A tyrosine near the C-terminus, set among leucines and threonines on a helix, marks the binding site on the BAG domain of bovine BAG family molecular chaperone regulator 5. The binder is an antibody Fv.

Target sequence: SILKIEKVLKRMREIKTELLQAQNPPELYLSAKTELQGLIGQLDEVSLEKNPCIREARRRAVIEVQTLITYIDLKE

Starting design: VH: QVQLVQSGAEVKKPGASVKVSCKASGYTFTNYWINWVRQAPRQGLEWMGMISVNRGSTRYAQKFKDRVTMTRDTSTSTVYMELSSLRSEDTAVYYCAREGDSPLLPLTFLYWGQGTLVTVSS VL: DIVMTQTPLSLSVTPGQPASISCRSSESLLNKYGLNLLYWYLHKPGQPPQLLIYLADFRASGVPDRFSGSGSGTDFTLKISRVEAEDVGVYYCMQVIRKQITFGGGTKVEIK

Predicted complex (target, then binder):
Amino acid sequence: SILKIEKVLKRMREIKTELLQAQNPPELYLSAKTELQGLIGQLDEVSLEKNPCIREARRRAVIEVQTLITYIDLKE
Amino acid sequence: QVQLVQSGAEVKKPGASVKVSCKASGYTFTNYWINWVRQAPRQGLEWMGMISVNRGSTRYAQKFKDRVTMTRDTSTSTVYMELSSLRSEDTAVYYCAREGDSPLLPLTFLYWGQGTLVTVSS
Amino acid sequence: DIVMTQTPLSLSVTPGQPASISCRSSESLLNKYGLNLLYWYLHKPGQPPQLLIYLADFRASGVPDRFSGSGSGTDFTLKISRVEAEDVGVYYCMQVIRKQITFGGGTKVEIK
Repeated sequence: SILKIEKVLKRMREIKTELLQAQNPPELYLSAKTELQGLIGQLDEVSLEKNPCIREARRRAVIEVQTLITYIDLKE
Repeated sequence: QVQLVQSGAEVKKPGASVKVSCKASGYTFTNYWINWVRQAPRQGLEWMGMISVNRGSTRYAQKFKDRVTMTRDTSTSTVYMELSSLRSEDTAVYYCAREGDSPLLPLTFLYWGQGTLVTVSS
Repeated sequence: DIVMTQTPLSLSVTPGQPASISCRSSESLLNKYGLNLLYWYLHKPGQPPQLLIYLADFRASGVPDRFSGSGSGTDFTLKISRVEAEDVGVYYCMQVIRKQITFGGGTKVEIK
């Protein structure tokens, strides 16, 4: 469960880096948002196992992904 | 380290224009938008607009839409804000600000220039 | 335009005592993902503004834990659990919900 959350965050950070290295071109925004929405879906499927640390890690990961999507929406 | 260095203080008469520069260093200039915020004496902070350094596109606050122009020169890593038809109410310190280490901090103002005093008096 | 109203306009606080600042917006600042696009800045004389709180309740890096933000939708609060001398300045809330940015009118915090 923690490994699944970390895998999602790694991919989210890769998408962020790709956008910055491409100098935030608008033509990449739709594909980036589509993939980021998929990452939220993966986080929604993570088992919490009655573990408060996993619950908090998932909550923060969702916020980070949502914040990146919000950033893209505001820059379109 | 990120730095934003602005042009020096200006004194203008009503009806004139002023163009303030903001030279950026310490990061990849085209990756971030630059915002302009001003503060008149005894007043609060007031957002004027922003520019996409990459594309040159702009968004202006409605109050300034008809009088402000923001441009950039990527060869000198410099952004400009020009305010026309100046009035005494435009006397203020003008700041450029870069967004935070996007994208986790959307439209935050993390790095600021030192400010440029523009005085409009007859 | 979204109007941001701060109260009080000024506070005079005995060192070590708490302070509370209110910010109300004319429209909800909650976006479609459930994030409150509300930010708090401190502007000390002679310095540029400093980000304190982002997304209503997250502290920016390096900000002491005596600062906390709360609220949702249209009503937001910044609290300082124990005011220190370095906390003096003008506090501003700021919103970014519709690609337009507006600040509240500011709250001046002074030490008695």

All structures here are computational predictions, and every outcome is calculated from the modelled interface, not measured. Numbering is sequential along each chain. Binder residues are labelled heavy-chain or light-chain, and unlabelled residues belong to the target. Each step modifies the parent sequence, the best design up to that point.

## Step 1: CDR-H2 and H3

Heavy-chain N54L/P103W leaves the prediction essentially unchanged and is not kept. The leucine trades a hydrogen bond to the Q23 backbone for contact with P25. The tryptophan lies against E64, whereas the proline meets K16 and L68.

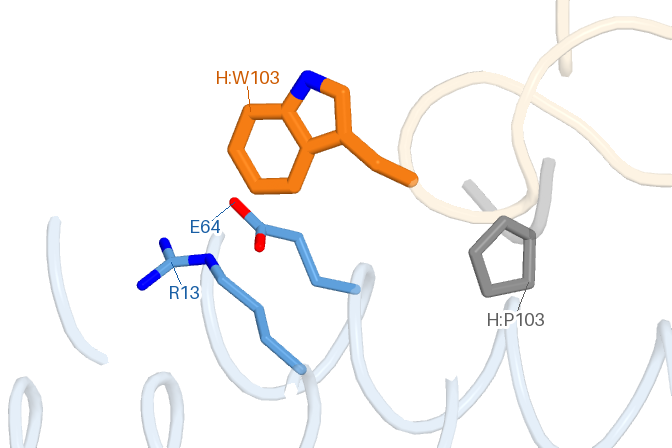
Heavy-chain P103W, with the old side chain in gray overlaid on the new pose, the new one in orange, and target R13 and E64 in blue. Throughout, dashed lines are the polar contacts of just the one model drawn; the text follows the consensus of the predictions, so the two can differ.

## Step 2: CDR-H1, H2 and H3

Heavy-chain N31Y/V53A/P103V gives a slight predicted gain and becomes the parent sequence. The tyrosine keeps L20 and adds Q21, giving up a backbone hydrogen bond to N24. The valine spans M12, K16 and E64, and the alanine makes no lasting contact. Broader packing may explain the gain, though no substitution is isolated.

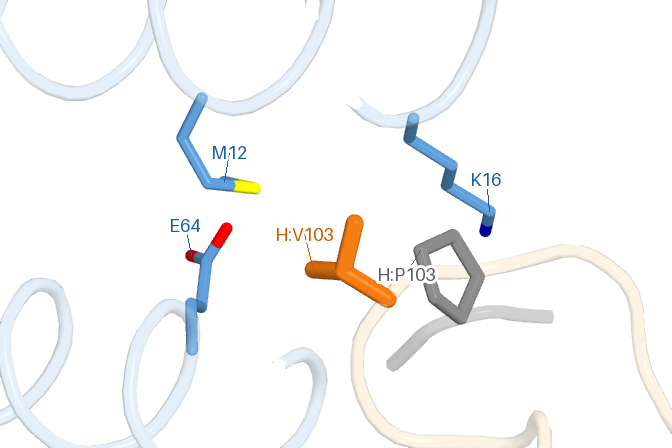
Heavy-chain P103V with target M12, K16 and E64.

## Step 3: CDR-H2, L1 and L3

Heavy-chain M50Y with light-chain Y33T/I97M/K99L causes a large predicted loss and is discarded. The threonine bonds to T70 but lacks the ring's contact with I69, and the leucine cannot replace the lysine's hydrogen bond to the E76 backbone. Neither other new residue engages the target. The binder also shifts, which obscures the cause.

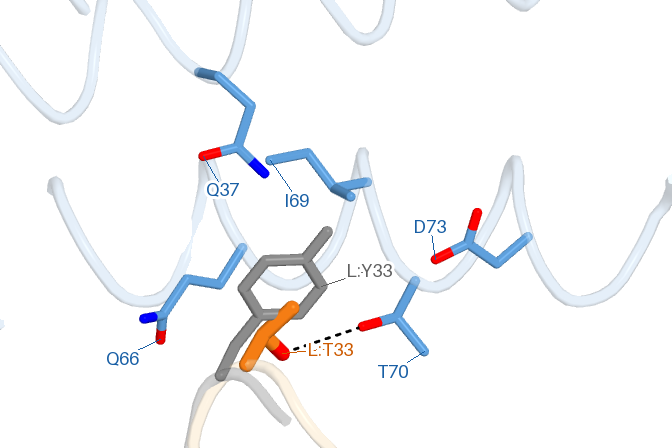
Light-chain Y33T with target Q66, I69 and T70.

## Step 4: CDR-H1 and H2

Heavy-chain T30N/N54S is predicted to be neutral, so the parent sequence stands. Neither new residue holds a contact. The hydrogen bond from heavy-chain N54 to Q23 disappears, as in step 1, and seems dispensable.

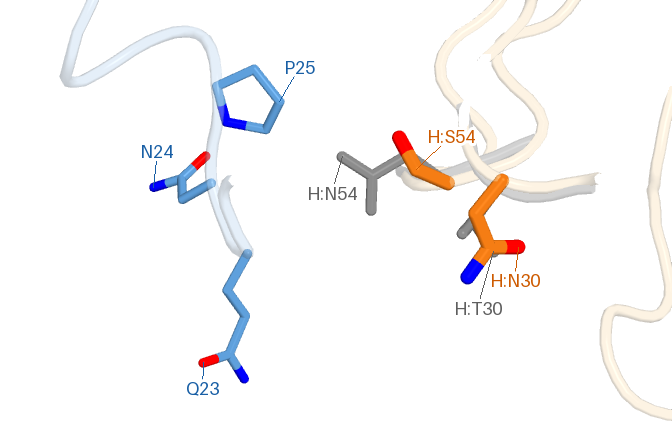
Heavy-chain T30N/N54S with target Q23, N24 and P25.

## Step 5: CDR-H2 and L1

A predicted loss follows heavy-chain N54F with light-chain Y33N, and both are dropped. The phenylalanine exchanges the Q23 hydrogen bond for packing along Q23 to P25. The new asparagine bonds to T70 but leaves I69, suggesting that a polar contact is a poor replacement for covering this hydrophobic side chain.

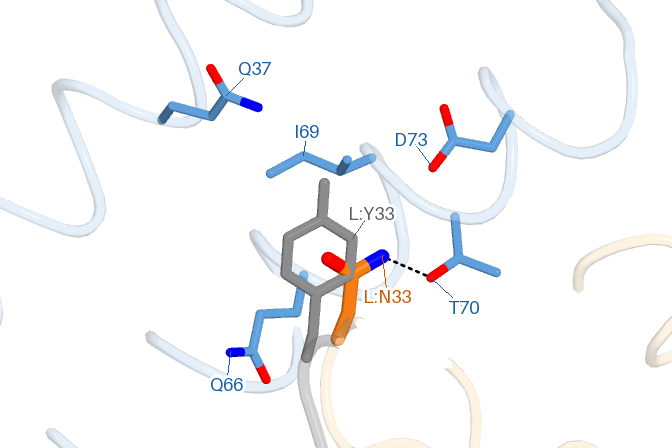
Light-chain Y33N with target Q66, I69 and T70.

## Step 6: CDR-H1, L1 and L3

Heavy-chain Y31W with light-chain Y33V/K99H brings no clear predicted change and is not adopted. The tryptophan retains L20, and the histidine bonds to the backbone of L74 instead of E76. Valine still reaches Q66 and I69, so nonpolar contact may matter more there than an aromatic ring.

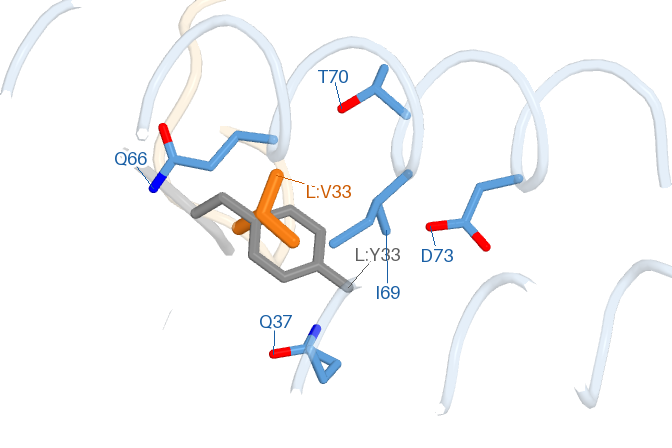
Light-chain Y33V with target Q66 and I69.

## Step 7: CDR-H1, H3 and L1

The prediction holds level for heavy-chain Y31F/W33Q/P106V with light-chain L37N, and the parent sequence remains. The phenylalanine keeps L20, the glutamine replaces packing against K75 with a hydrogen bond, and the valine keeps Y71 but not T67. The asparagine only grazes T70. Heavy-chain E99 loses its salt bridge to K75 without evident net cost.

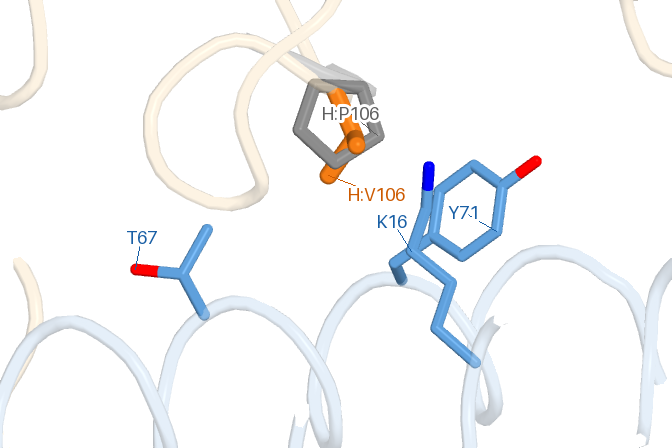
Heavy-chain P106V with target K16, T67 and Y71.

## Step 8: CDR-H1, L1 and L3

Heavy-chain Y31R with light-chain L35Q/R98N produces a predicted loss and is rejected. The arginine preserves contact with L20 and Q21 and adds hydrogen bonds. The glutamine leaves I63 and bonds to T67 and T70, while light-chain position 98 stays unengaged. The added bonds may not repay the cost of removing polar groups from water.

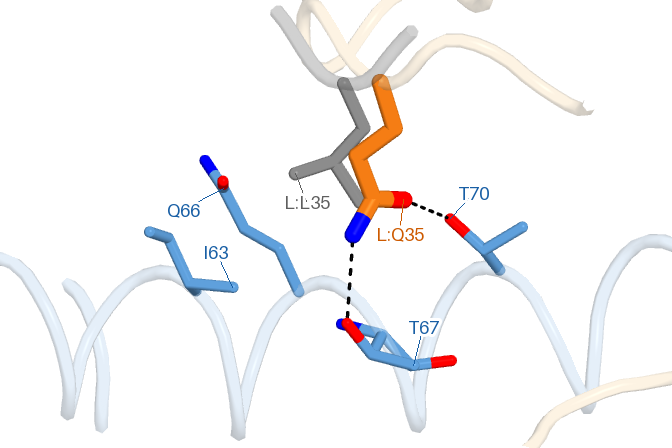
Light-chain L35Q with target I63, Q66, T67 and T70.

## Step 9: CDR-H3 and L1

Heavy-chain L107T with light-chain Y33L/L35Q shows neither a predicted gain nor a loss and is set aside. The threonine withdraws from Y71 and L74, while the new leucine still covers Q66 and I69. The glutamine repeats its bonds from step 8, which argues against it alone causing that loss.

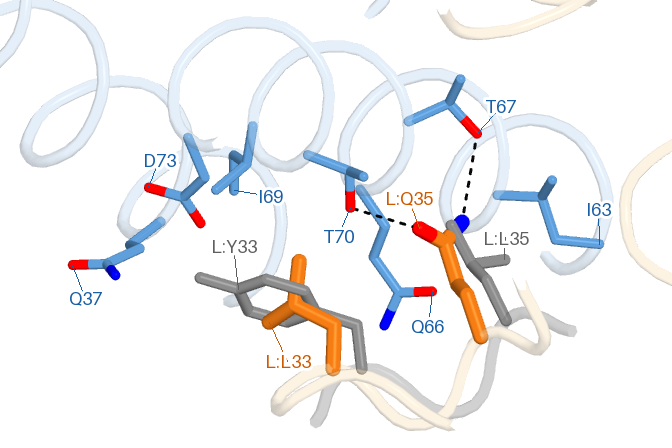
Light-chain Y33L/L35Q with target Q66, T67, I69 and T70.

## Step 10: CDR-H2, H3 and L1

Heavy-chain R55Y/S57G/T108S with light-chain N36Q yields a predicted gain, and all four substitutions carry forward. Of these, only the tyrosine contacts the target, giving up the arginine's hydrogen bond to N24 and covering P25 as well as P26. Aromatic rings stack well on prolines, a plausible source of the gain. A salt bridge also forms between heavy-chain D101 and K16.

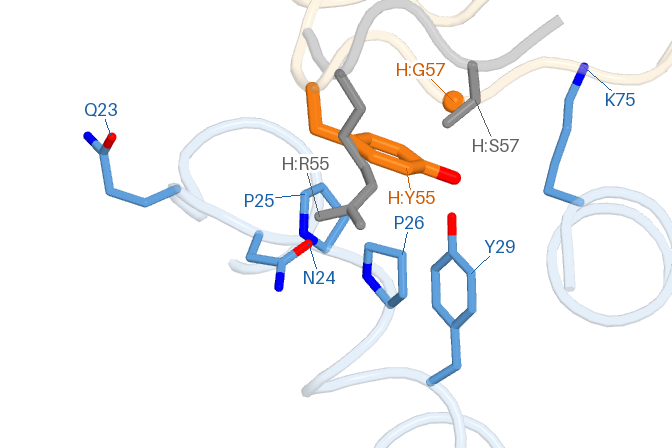
Heavy-chain R55Y/S57G with target N24, P25 and P26.

## Step 11: CDR-H3

Heavy-chain S102D/L110G results in a predicted loss and is not retained. The aspartate loses the serine's contact with Y71 and scarcely reaches K16, whose salt bridge to heavy-chain D101 breaks. Heavy-chain position 110 has no steady contact before or after, so any effect of glycine is probably indirect.

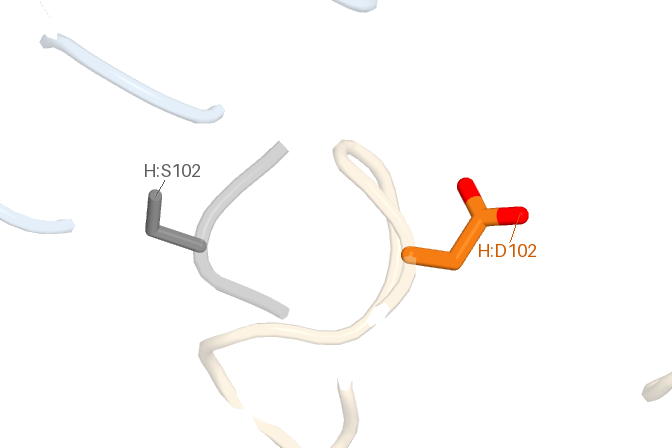
Heavy-chain S102D, with no target residue near enough to draw.

## Step 12: CDR-H1 and H2

With heavy-chain Y31R/Y55R the outcome is a predicted loss, and the parent sequence stands. The first arginine rests on L20 and Q21, while the second abandons both prolines to bond with Q23 and N24. This fits a preference for a ring over the prolines, although heavy-chain Y31R also accompanies the loss in step 8.

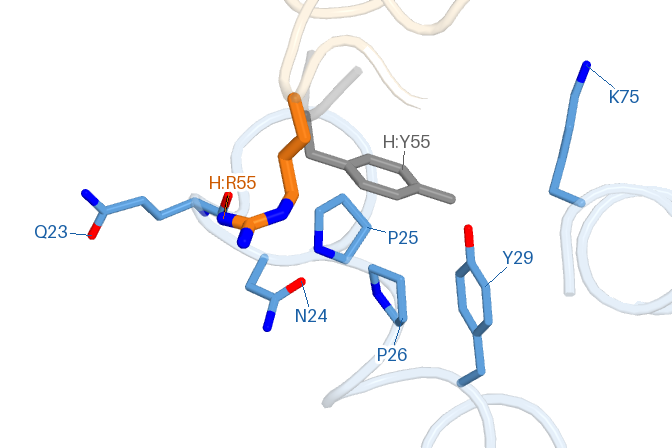
Heavy-chain Y55R with target Q23, N24, P25 and P26.

## Step 13: CDR-H1, H3 and L3

Heavy-chain Y31D/S102D/P106S with light-chain R98T makes little predicted difference and is not kept. The first aspartate retains L20, and the second again loses Y71. The new serine meets Y71 in place of the proline's T67, perhaps compensating. The threonine, like the arginine before it, only brushes L74.

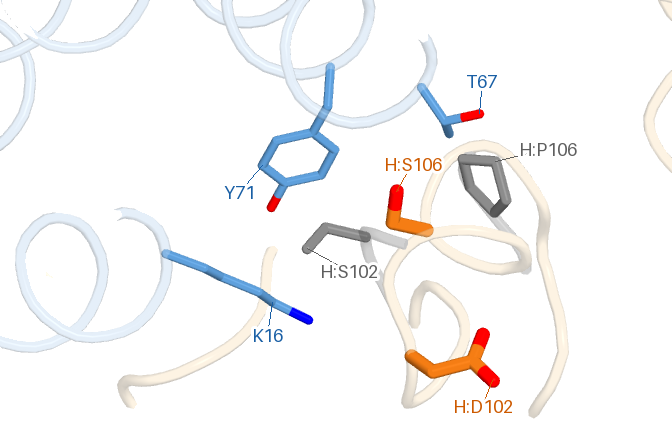
Heavy-chain S102D/P106S with target K16, T67 and Y71.

## Step 14: CDR-H3 and L1

Heavy-chain L107Y with light-chain N31H/Y33N incurs a large predicted loss and is discarded. The new tyrosine keeps L74 but not Y71, which also parts from heavy-chain E99 and S102. The histidine bonds to D73 instead of T70, and the new asparagine forfeits I69 and hydrogen bonds to Q37 and D73. Poorer packing around Y71 and I69 is a likely cause.

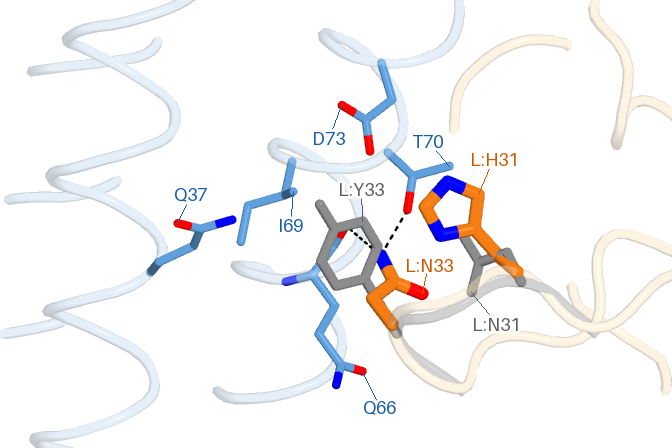
Light-chain N31H/Y33N with target Q37, I69, T70 and D73.

## Step 15: CDR-H3 and L1

Heavy-chain E99D/L107W with light-chain L35H also gives a large predicted loss and is rejected. The shorter aspartate loses Y71 and the K75 salt bridge, and the tryptophan makes only marginal contact with L74. The histidine meets T70, D73 and L74 instead of Q66 and T67. The binder repositions, possibly because tryptophan is too bulky here.

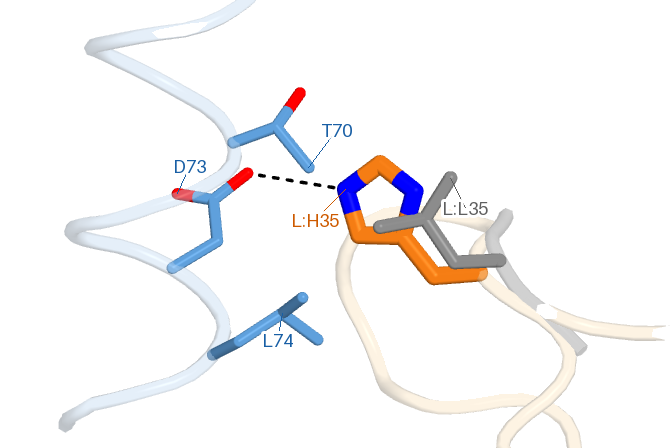
Light-chain L35H with target T70, D73 and L74.

## Step 16: CDR-H2, H3 and L1

Heavy-chain R59D/E99L/P106H with light-chain Y33E registers a predicted loss and is dropped. The first two substitutions remove hydrogen bonds to Y71 and the L74 and E76 backbones, along with the K75 salt bridge. The histidine engages K16 instead of T67. The new glutamate preserves I69 contact but sits near D73, where repulsion is likely.

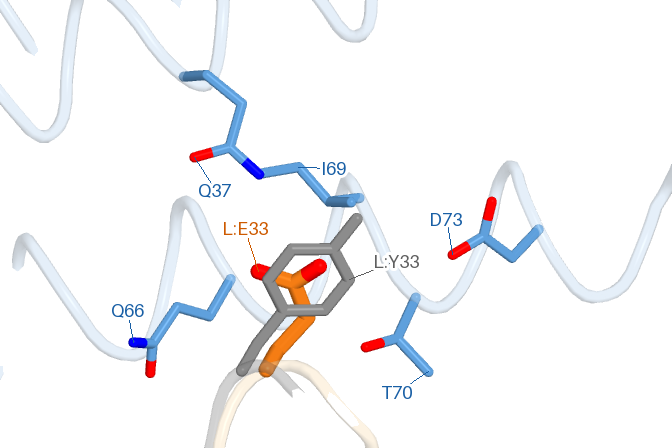
Light-chain Y33E with target Q66, I69 and D73.

## Step 17: CDR-H3

Heavy-chain P106L/L110A brings a slight predicted gain and is adopted. The leucine gives up the proline's contact with T67 to bridge K16 and Y71, plausibly filling the space between the lysine's aliphatic stem and the ring. The alanine makes no steady contact, but could contribute indirectly.

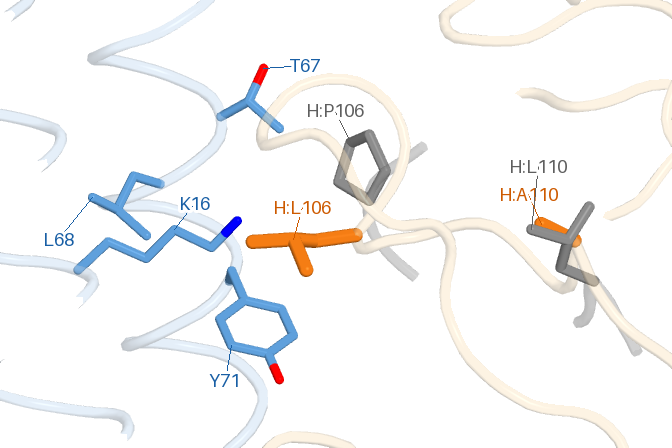
Heavy-chain P106L/L110A with target K16, T67 and Y71.

## The resulting design

The best design combines steps 2, 10 and 17, for a large predicted gain over the start and a confidently modelled interface.

Final design: VH: QVQLVQSGAEVKKPGASVKVSCKASGYTFTYYWINWVRQAPRQGLEWMGMISANYGGTRYAQKFKDRVTMTRDTSTSTVYMELSSLRSEDTAVYYCAREGDSVLLLLSFAYWGQGTLVTVSS VL: DIVMTQTPLSLSVTPGQPASISCRSSESLLNKYGLQLLYWYLHKPGQPPQLLIYLADFRASGVPDRFSGSGSGTDFTLKISRVEAEDVGVYYCMQVIRKQITFGGGTKVEIK

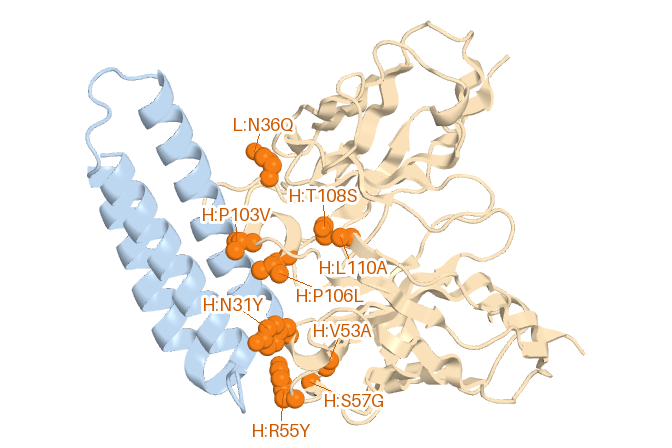
The final complex, with the target in pale blue, the binder in pale orange and side chains that differ from the start as orange spheres.

Because substitutions are always tested in groups, the preferences at each position are inferences. The predictions favor medium-sized aliphatic residues at heavy-chain 103, 106 and 107, covering M12, K16 and the helix face from E64 to Y71. They also favor an aromatic ring at heavy-chain 55 against P25 and P26, and tyrosine or an aliphatic residue at light-chain 33 against I69. Polar contacts hold the target's C-terminal end: heavy-chain E99 pairs with Y71 and K75, while heavy-chain R59 and light-chain K99 bond to the backbone. Heavy-chain 31 and 54 accept several kinds of side chain.

The predictions disfavor small polar or acidic residues at light-chain 33, arginine at heavy-chain 31, large aromatics at heavy-chain 107, and combinations that strip several polar contacts from the target's C-terminal end.